Client: Which surface of the target does this binder cover? The target is coenzyme PQQ synthesis protein D (PqqD) from Streptomyces, and the binder is a nanobody.

Target sequence: MAAPHPFGPEAVPRRSMSARMRKFRGKLIVANGPHAVELDEIGTFVFKRVDGQATVQGIAEQLAAEYDVSVQVAAEDIGELLADLAGSGVVEATAP

Starting nanobody: QVQLVESGGGLVQAGGSLRLSCTASGRTSSLYVMAWFRQAPGKERDRVSAILLSNGRAWYHDSVKGRFTISRDNAKNTVYLQMNSLKPEDTAVYYCAATKRLYSIGNDRQDYWGQGTQVTVSS

A model of the two together, with the target as the first chain:
Amino acid sequence: MAAPHPFGPEAVPRRSMSARMRKFRGKLIVANGPHAVELDEIGTFVFKRVDGQATVQGIAEQLAAEYDVSVQVAAEDIGELLADLAGSGVVEATAP
Amino acid sequence: QVQLVESGGGLVQAGGSLRLSCTASGRTSSLYVMAWFRQAPGKERDRVSAILLSNGRAWYHDSVKGRFTISRDNAKNTVYLQMNSLKPEDTAVYYCAATKRLYSIGNDRQDYWGQGTQVTVSS
């Protein structure tokens, strides 16, 4: 059971202004100061679509289509991923 | 719970091949992704390859693309890593891992790990 977080289906995530990205050994690394997070393929897919415009639901629909999983599973996992990234200071929720 | 058991490691000459297997048991229906990681002495553990169990879509670290192939047999709850054209740099303990999530963050964010199998590639 997931802990509560602000990234429900209607949330609009955006990247923190101080977050930086680079590619290292074929992996995307996103950092905010000393806090660095290494993303896998699906994390990278999601992060690339975090633009302050798309909702979690909208990103989930794209993920579900690309990876052939249900939209509901995608939305739940995206929410948890974004909450983890927010804990590292690399993404934020905006008001819906 | 889920238990993961690896097999197939060993000693092989450079240029040779090995096939690793990882069989999951327990509540395996909760798993979305299985992966192979490796850790060489003095190095961090790195993700080598992963496979989405629903449709077989695979991911590979750049250093193994074209040489390694991950595959699955869902009826046996088993994933395989076919390792061809092995190099001394591939020497490591190889770990099977699995997650109940579609994503992972960092090299250690897996729900389940095997105990590892040694692969040694001699020059």
């Amino acid at each position: 059971m997931a802990a509560p977080h602000p990234f429900g289906p209607e949330a609009v995530p955006r990247r923190s202004m101080s977050a930086r990205m680079r590619k290292f050994r074929g992996k995307l690394i996103v950092a905010n100061g000393p806090h660095a997070v290494e993303l896998d393929e699906i994390g990278t897919f999601v992060f690339k679509r975090v633009d302050g415009q798309a909702t979690v639901q909208g990103i989930a629909e794209q993920l579900a289509a690309e990876y052939d999983v249900s939209v509901q599973v995608a939305a739940e996992d995206i929410g948890e991923l974004l909450a983890d990234l927010a804990g590292s200071g690399v993404v934020e929720a905006t008001a819906p | 719970q889920v238990q993961l058991v690896e097999s197939g490691g060993g000693l092989v000459q450079a240029g040779g091949s090995l096939r690793l297997s990882c069989t999951a048991s327990g509540r395996t229906s909760s798993l979305y992704v299985m992966a192979w990681f490796r850790q060489a002495p003095g190095k961090e553990r790195d993700r080598v390859s992963a496979i989405l169990l629903s449709n077989g879509r695979a991911w590979y670290h750049d250093s193994v693309k074209g040489r390694f192939t991950i595959s699955r047999d869902n009826a046996k709850n088993t994933v395989y890593l076919q390792m061809n054209s092995l190099k001394p740099e591939d020497t490591a303990v190889y770990y099977c891992a699995a997650t109940k999530r579609l994503y992972s963050i960092g090299n250690d964010r897996q729900d389940y790990w095997g105990q590892g199998t040694q692969v040694t590639v001699s020059s």

Consultant: It covers the target's strand around V37 and E38, the helix beginning at E41 and I42, the region from E66 to V69, and the helix running through V73, D77, L81 and D84. Acidic and hydrophobic side chains are mixed across this surface. The nanobody's CDR3 lies against the strand and helices, while CDR2 sits by Y67. Numbering is sequential along each chain and follows no antibody scheme. Every structure and outcome here is a computed prediction, with no experimental measurement behind it.

Client: With the starting design as the current lead, what does N107R in CDR3 do?

Consultant: The predicted stability of the complex is essentially unchanged. The binder's N107 only grazes the target's K27 and E38, and arginine just brushes E38. An opposite charge nearby does not guarantee a salt bridge, and none forms here. The current lead keeps N107.

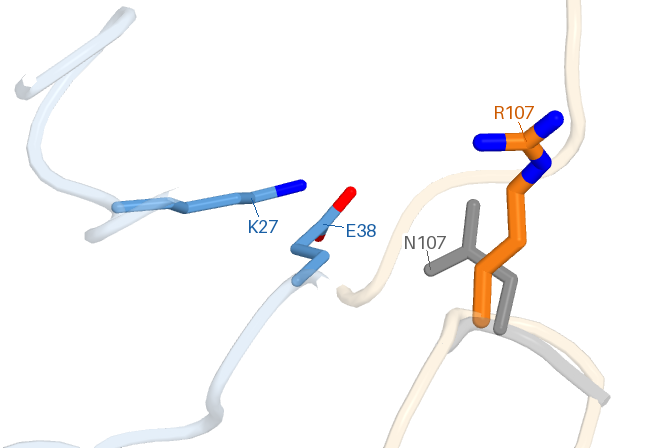
N107R beside target K27 and E38, with the old side chain in gray, the new one in orange and target residues in blue. Here and below, any dashes link polar atoms that lie close in one sampled model; the text follows the consensus of the predictions, so the two can differ.

Client: What about S104H, in the same loop?

Consultant: That mutation is predicted to destabilize the complex. S104 hydrogen bonds to the target's D40 through both its backbone and its side chain. With histidine, the binder cannot be placed reliably, so there are no new contacts to interpret. The ring may be too bulky where a small hydroxyl fits.

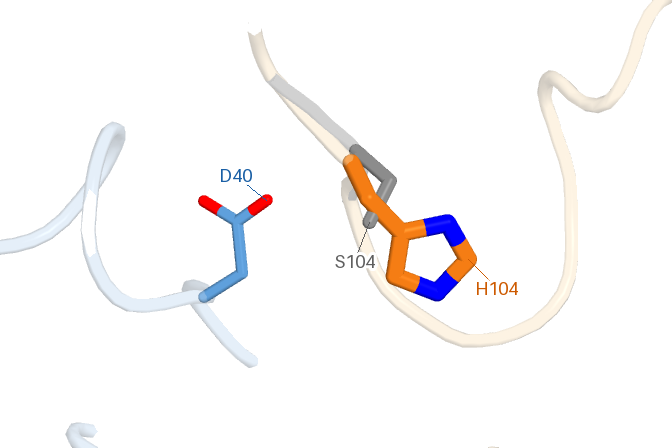
S104H shown with target D40.

Client: How does S54D in CDR2 fare?

Consultant: It is predicted to neither stabilize nor destabilize the complex. S54 lightly touches the target's Y67, D68 and V69, whereas aspartate makes no lasting contact. Nearby, the binder's N55 gains a hydrogen bond to the D68 backbone and its R57 stops packing against E66. These shifts may offset each other, and serine stays.

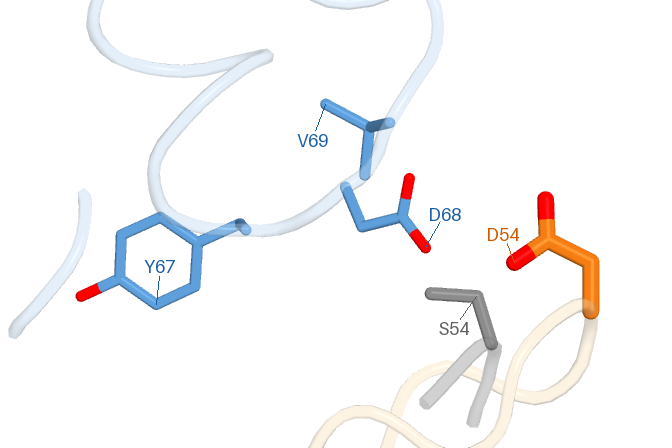
S54D near target Y67, D68 and V69.

Client: And L102I in CDR3?

Consultant: This variant is predicted to be about as stable as the current lead. L102 nestles among the target's I42, V69, V73 and D77, with a backbone hydrogen bond to D77. Isoleucine keeps that bond and most of the packing, trading V73 for L63 and A74, while the binder's R101 settles against D77. The pocket seems to accept either hydrophobic shape, so leucine is retained.

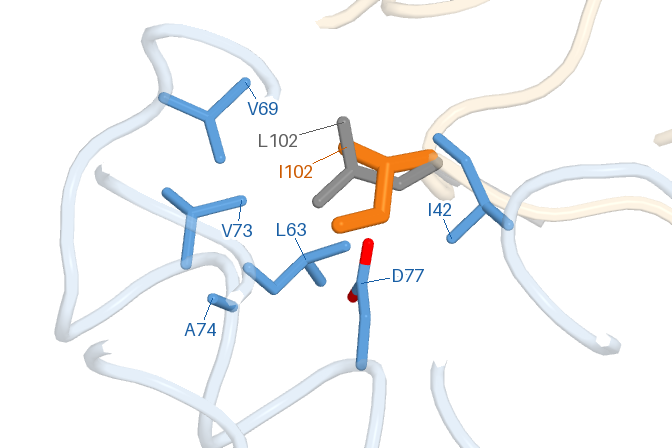
L102I among target I42, L63, V69, V73, A74 and D77.

Client: What happens with L102H?

Consultant: Histidine is predicted to destabilize the complex. Leucine's packing against the target's I42, V69 and V73 gives way to a binding arrangement too uncertain to read. A flat, polar ring is probably a poor substitute in such greasy surroundings.

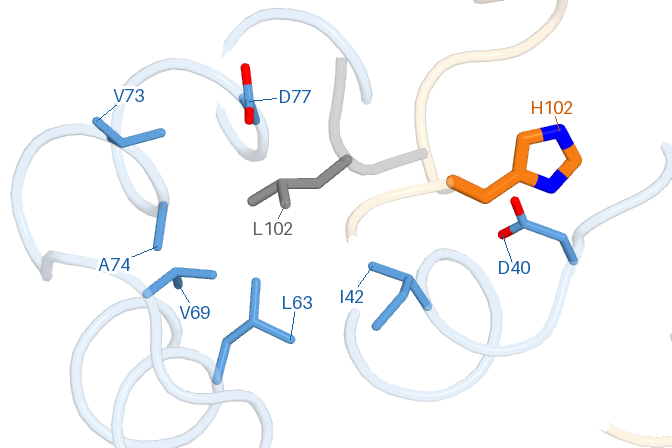
L102H with target D40, I42, L63, V69, V73, A74 and D77.

Client: What does Y103K do, one residue along?

Consultant: The prediction is a destabilized complex. Y103 rests on the target's I42, D77 and L81, and hydrogen bonds to D84 and the L81 backbone. The lysine variant has no dependable docked structure. Although lysine's charge complements the nearby acids, it probably cannot replace a broad ring that both packs and holds a hydroxyl in position.

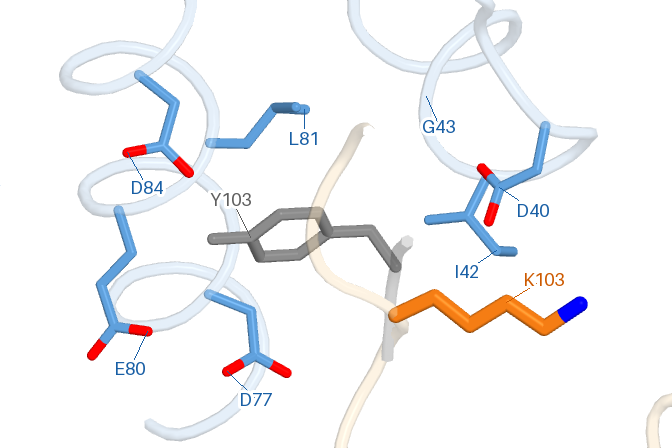
Y103K with target D40, I42, G43, D77, E80, L81 and D84.

Client: How about L102N?

Consultant: Asparagine is predicted to destabilize the complex, and it leaves the binder's placement unresolved. It is close to leucine in size, but burying its amide against the target's I42 and V69 would cost hydrogen bonds to water. With isoleucine tolerated and histidine disfavored, this suggests that the pocket needs a nonpolar side chain.

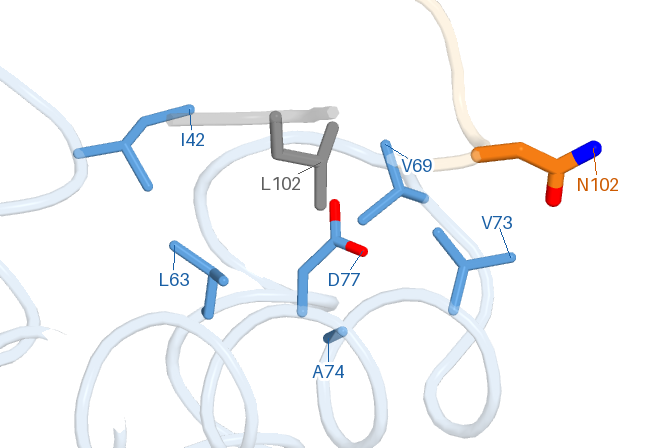
L102N laid onto the earlier design's pose, with target I42, L63, V69, V73, A74 and D77.

Client: What is the outcome for S104R?

Consultant: A less stable complex is predicted. Serine's hydrogen bonds to the target's D40 are replaced by no trustworthy arrangement at all. Arginine can pair with aspartate in principle, but its long side chain may not fit this close to the target. The starting design remains the current lead.

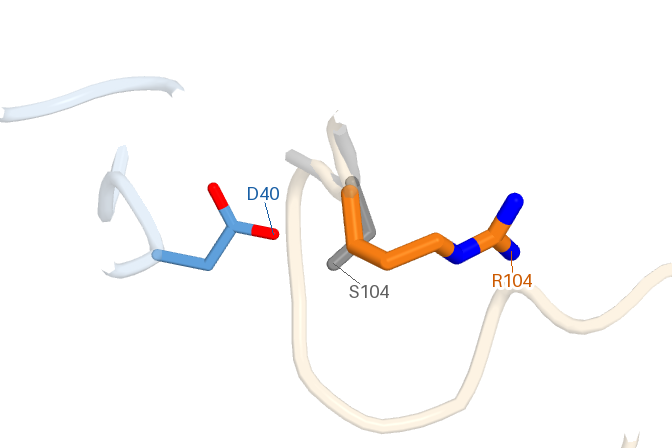
S104R shown with target D40.

Client: What does N55S in CDR2 do?

Consultant: It is predicted to stabilize the complex, and this variant becomes the current lead. N55 donates a hydrogen bond to the backbone of the target's Y67, while serine merely skims Y67 and D68. Losing a bond does not explain a gain. One possibility is that a smaller residue lets CDR2 sit more comfortably.

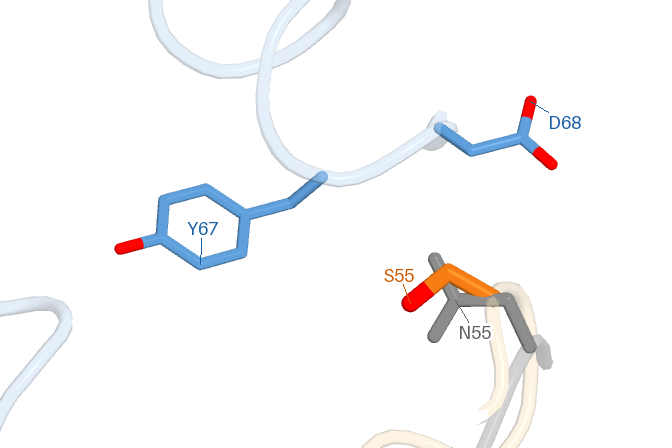
N55S beside target Y67 and D68.

Client: On that background, what about S104A?

Consultant: Alanine is predicted to destabilize the complex. It preserves the backbone hydrogen bond to the target's D40 but loses the one from the hydroxyl. A new salt bridge between the binder's R109 and the target's D84 does not make up the difference. Since histidine and arginine also fare poorly, the position seems to favor being both small and polar. S104 stays.

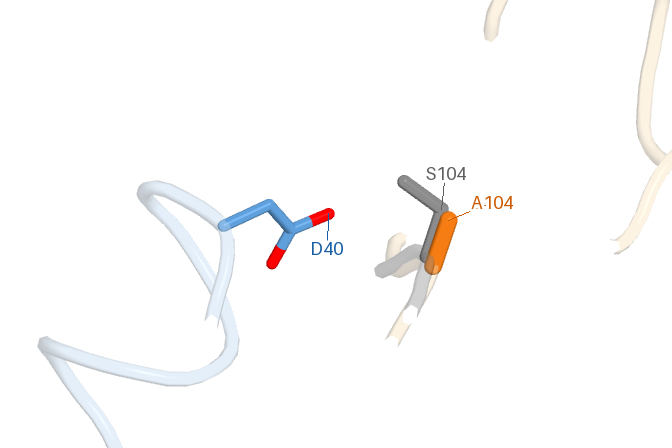
S104A shown with target D40.

Client: How does G106N in CDR3 turn out?

Consultant: The mutation is predicted to stabilize the complex. G106 makes a backbone-to-backbone hydrogen bond with E38 on the target's strand. Asparagine keeps it and adds a side-chain bond to the E38 backbone, while the binder's S104 gains a backbone-to-backbone bond with D40. The amide plausibly fastens CDR3 more firmly along the strand. The current lead now carries N55S and G106N.

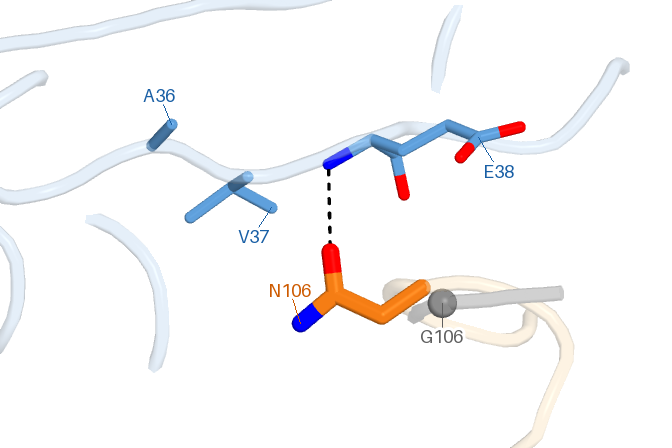
G106N alongside target A36, V37 and E38.

Client: What about S55L in CDR2?

Consultant: Leucine is predicted to destabilize the complex severely. It packs against the target's Y67 and D68, which serine hardly touches. However, the binder's W59 loses its packing on Y67, gaining a hydrogen bond to E41, and the framework residue R47 loses a salt bridge to E41. Bulk at 55 may push its neighbors out of position, which would fit serine also outdoing asparagine. S55 is kept.

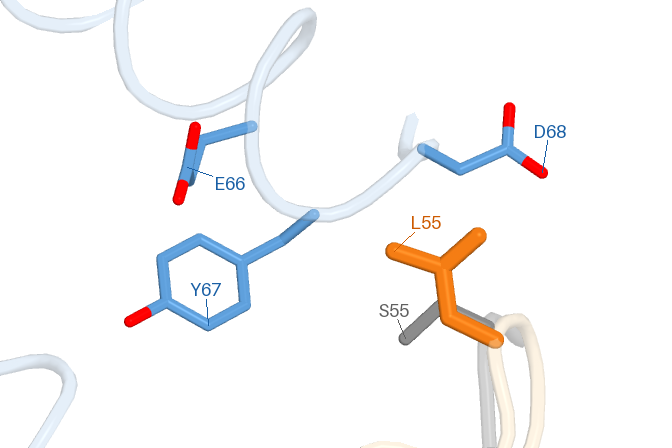
S55L near target E66, Y67 and D68.

Client: And L52W, also in CDR2?

Consultant: The larger residue is predicted to destabilize the complex. L52 packs on the target's Y67, and tryptophan extends to E41 and I42 as well. Within the binder, S54 gains a hydrogen bond to D68, S55 packs on Y67 and Y103 on I42. But W59 comes away from I42 and Y67, and L102 from V73. The new ring seems to compete for surface that W59 already covers, so leucine stays.

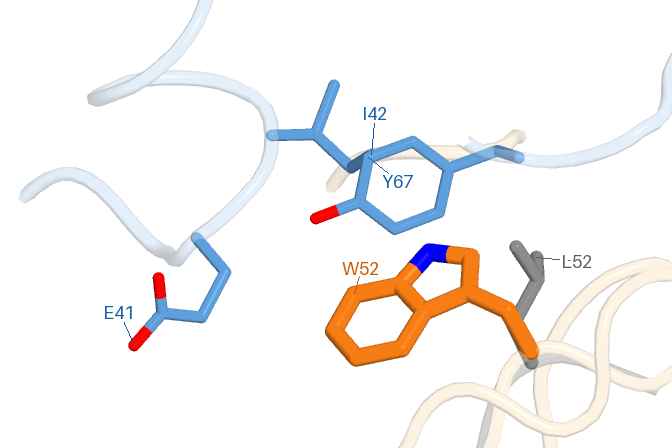
L52W with target E41, I42 and Y67.

Client: What does Y32R in CDR1 do?

Consultant: Arginine is predicted to stabilize the complex, so it joins N55S and G106N in the current lead. Y32 packs against the target's V73, whereas R32 only brushes it. Elsewhere, the binder's R109 forms a salt bridge with D84. Extra positive charge may suit this acidic surface, but the contacts at position 32 do not account for the gain.

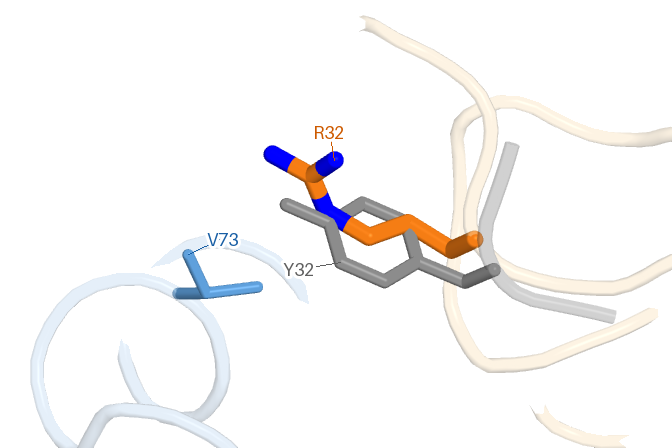
Y32R beside target V73.

Client: How does S54L in CDR2 fare?

Consultant: A large destabilization of the complex is predicted. In the current lead, S54 hydrogen bonds to the backbone of the target's D68, and leucine holds no consistent contact. The binder's S104 also loses its backbone-to-backbone bond with D40.

There are apparent compensations: R47 pairs with D40 and moves away from the like-charged K27, S55 packs on D68, and W59 hydrogen bonds to E41. They do not rescue the variant. Given that aspartate is tolerated in the starting design, this position probably prefers a small polar residue, and serine remains.

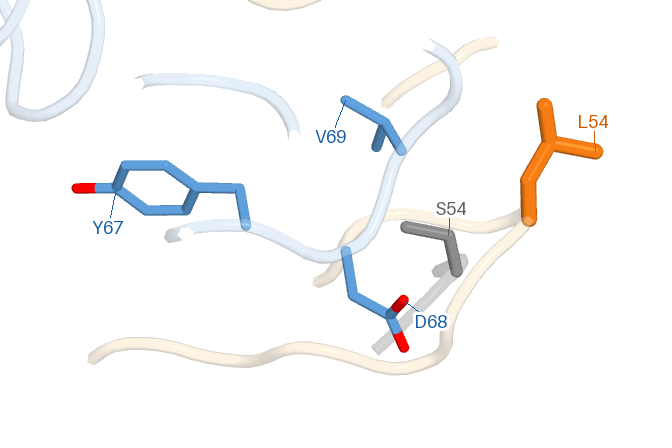
S54L near target Y67, D68 and V69.

Client: What happens with R57K in the same loop?

Consultant: Predicted stability hardly moves. R57 forms a salt bridge with the target's E66 and packs on Y67, and lysine keeps only the packing. The bridge from the binder's R109 to D84 disappears too. Neither bridge seems decisive, perhaps because exposed charges are already well solvated. The current lead keeps arginine.

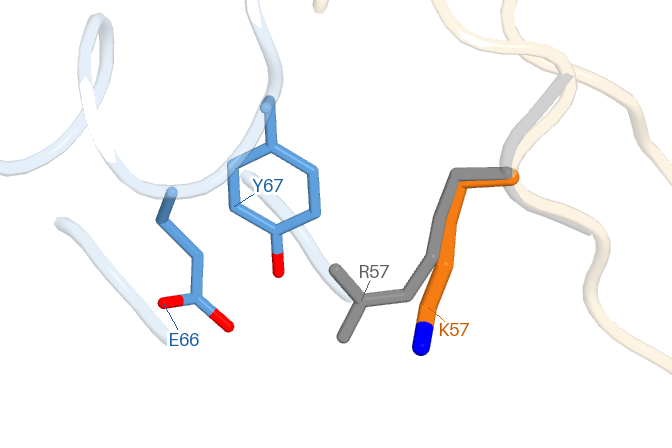
R57K with target E66 and Y67.

Client: And A58S next to it?

Consultant: The complex is predicted to be just about as stable as before. Neither alanine nor serine stays in contact with the target, so the added hydroxyl has no evident partner there. The mutation is not carried forward.

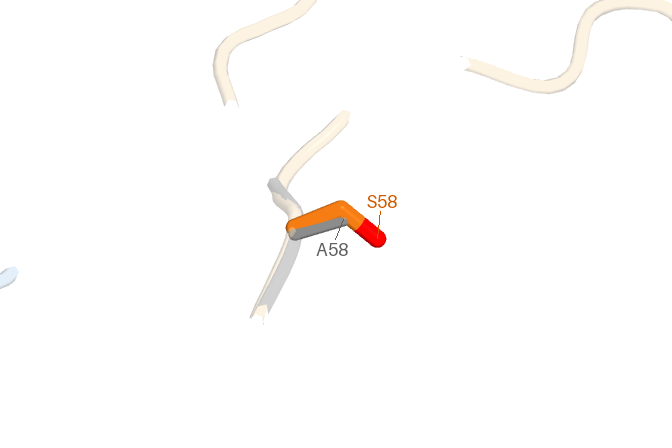
A58S, with no target residue close enough to be drawn.

Client: What does W59V in CDR2 do?

Consultant: It is predicted to destabilize the complex sharply. W59 spans the target's E41, I42 and Y67, while valine scarcely reaches E41. The binder's R47 and R109 also lose their salt bridges to E41 and D84. R32 now packs on V73 and R47 moves away from K27, but that is not enough. Valine is probably too small to cover the patch, and tryptophan stays.

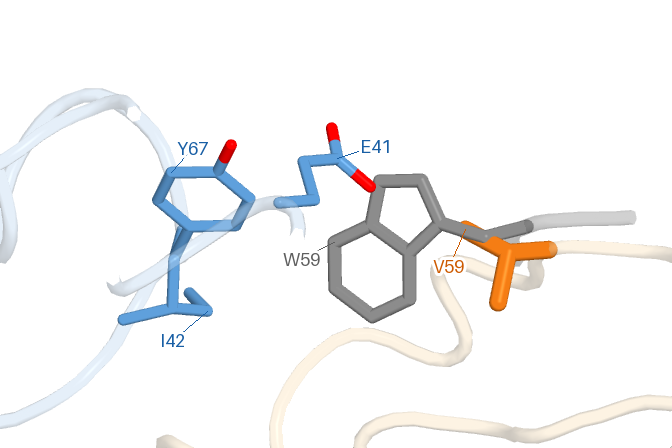
W59V with target E41, I42 and Y67.

Client: Which design is best overall?

Consultant: The one carrying Y32R, N55S and G106N. Its complex is predicted to be much more stable than the starting one, and its interface is modelled with confidence.

Final nanobody: QVQLVESGGGLVQAGGSLRLSCTASGRTSSLRVMAWFRQAPGKERDRVSAILLSSGRAWYHDSVKGRFTISRDNAKNTVYLQMNSLKPEDTAVYYCAATKRLYSINNDRQDYWGQGTQVTVSS

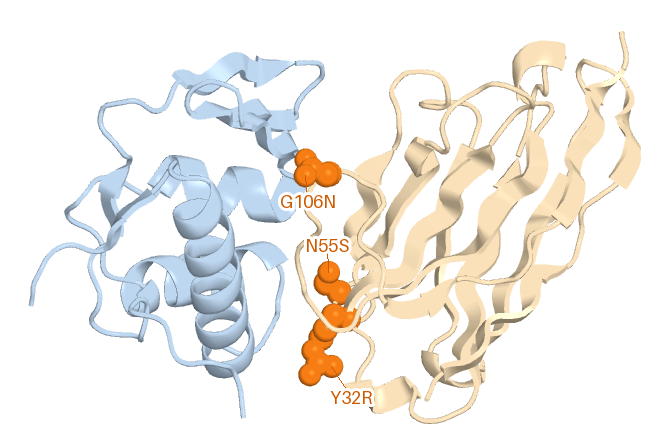
The whole final complex, with the target in pale blue, the binder in pale orange and side chains that differ from the start as orange spheres.

Client: So what does this target want from a binder?

Consultant: The predictions favor a hydrophobic core edged with hydrogen bonds. In CDR3, that means leucine or isoleucine at 102 for the pocket by the target's I42 and V69, tyrosine at 103 against D77 and L81, and serine at 104 by D40. Asparagine at 106 bonds to the E38 backbone. The binder's I105 also packs on V37 and L81, and its R101 pairs with E80, though neither is varied here.

In CDR2, they favor tryptophan at 59 across the target's E41, I42 and Y67, leucine at 52, and small polar residues at 54 and 55. Arginine is preferred to tyrosine at 32 in CDR1, for unclear reasons, while 57, 58 and 107 tolerate the substitutions tried.

They argue against polar residues at 102, lysine at 103, replacing serine at 104, added bulk at 52, 54 or 55, and shrinking 59. On this surface, extra contacts at one position are not predicted to help when they cost the packing of its neighbors.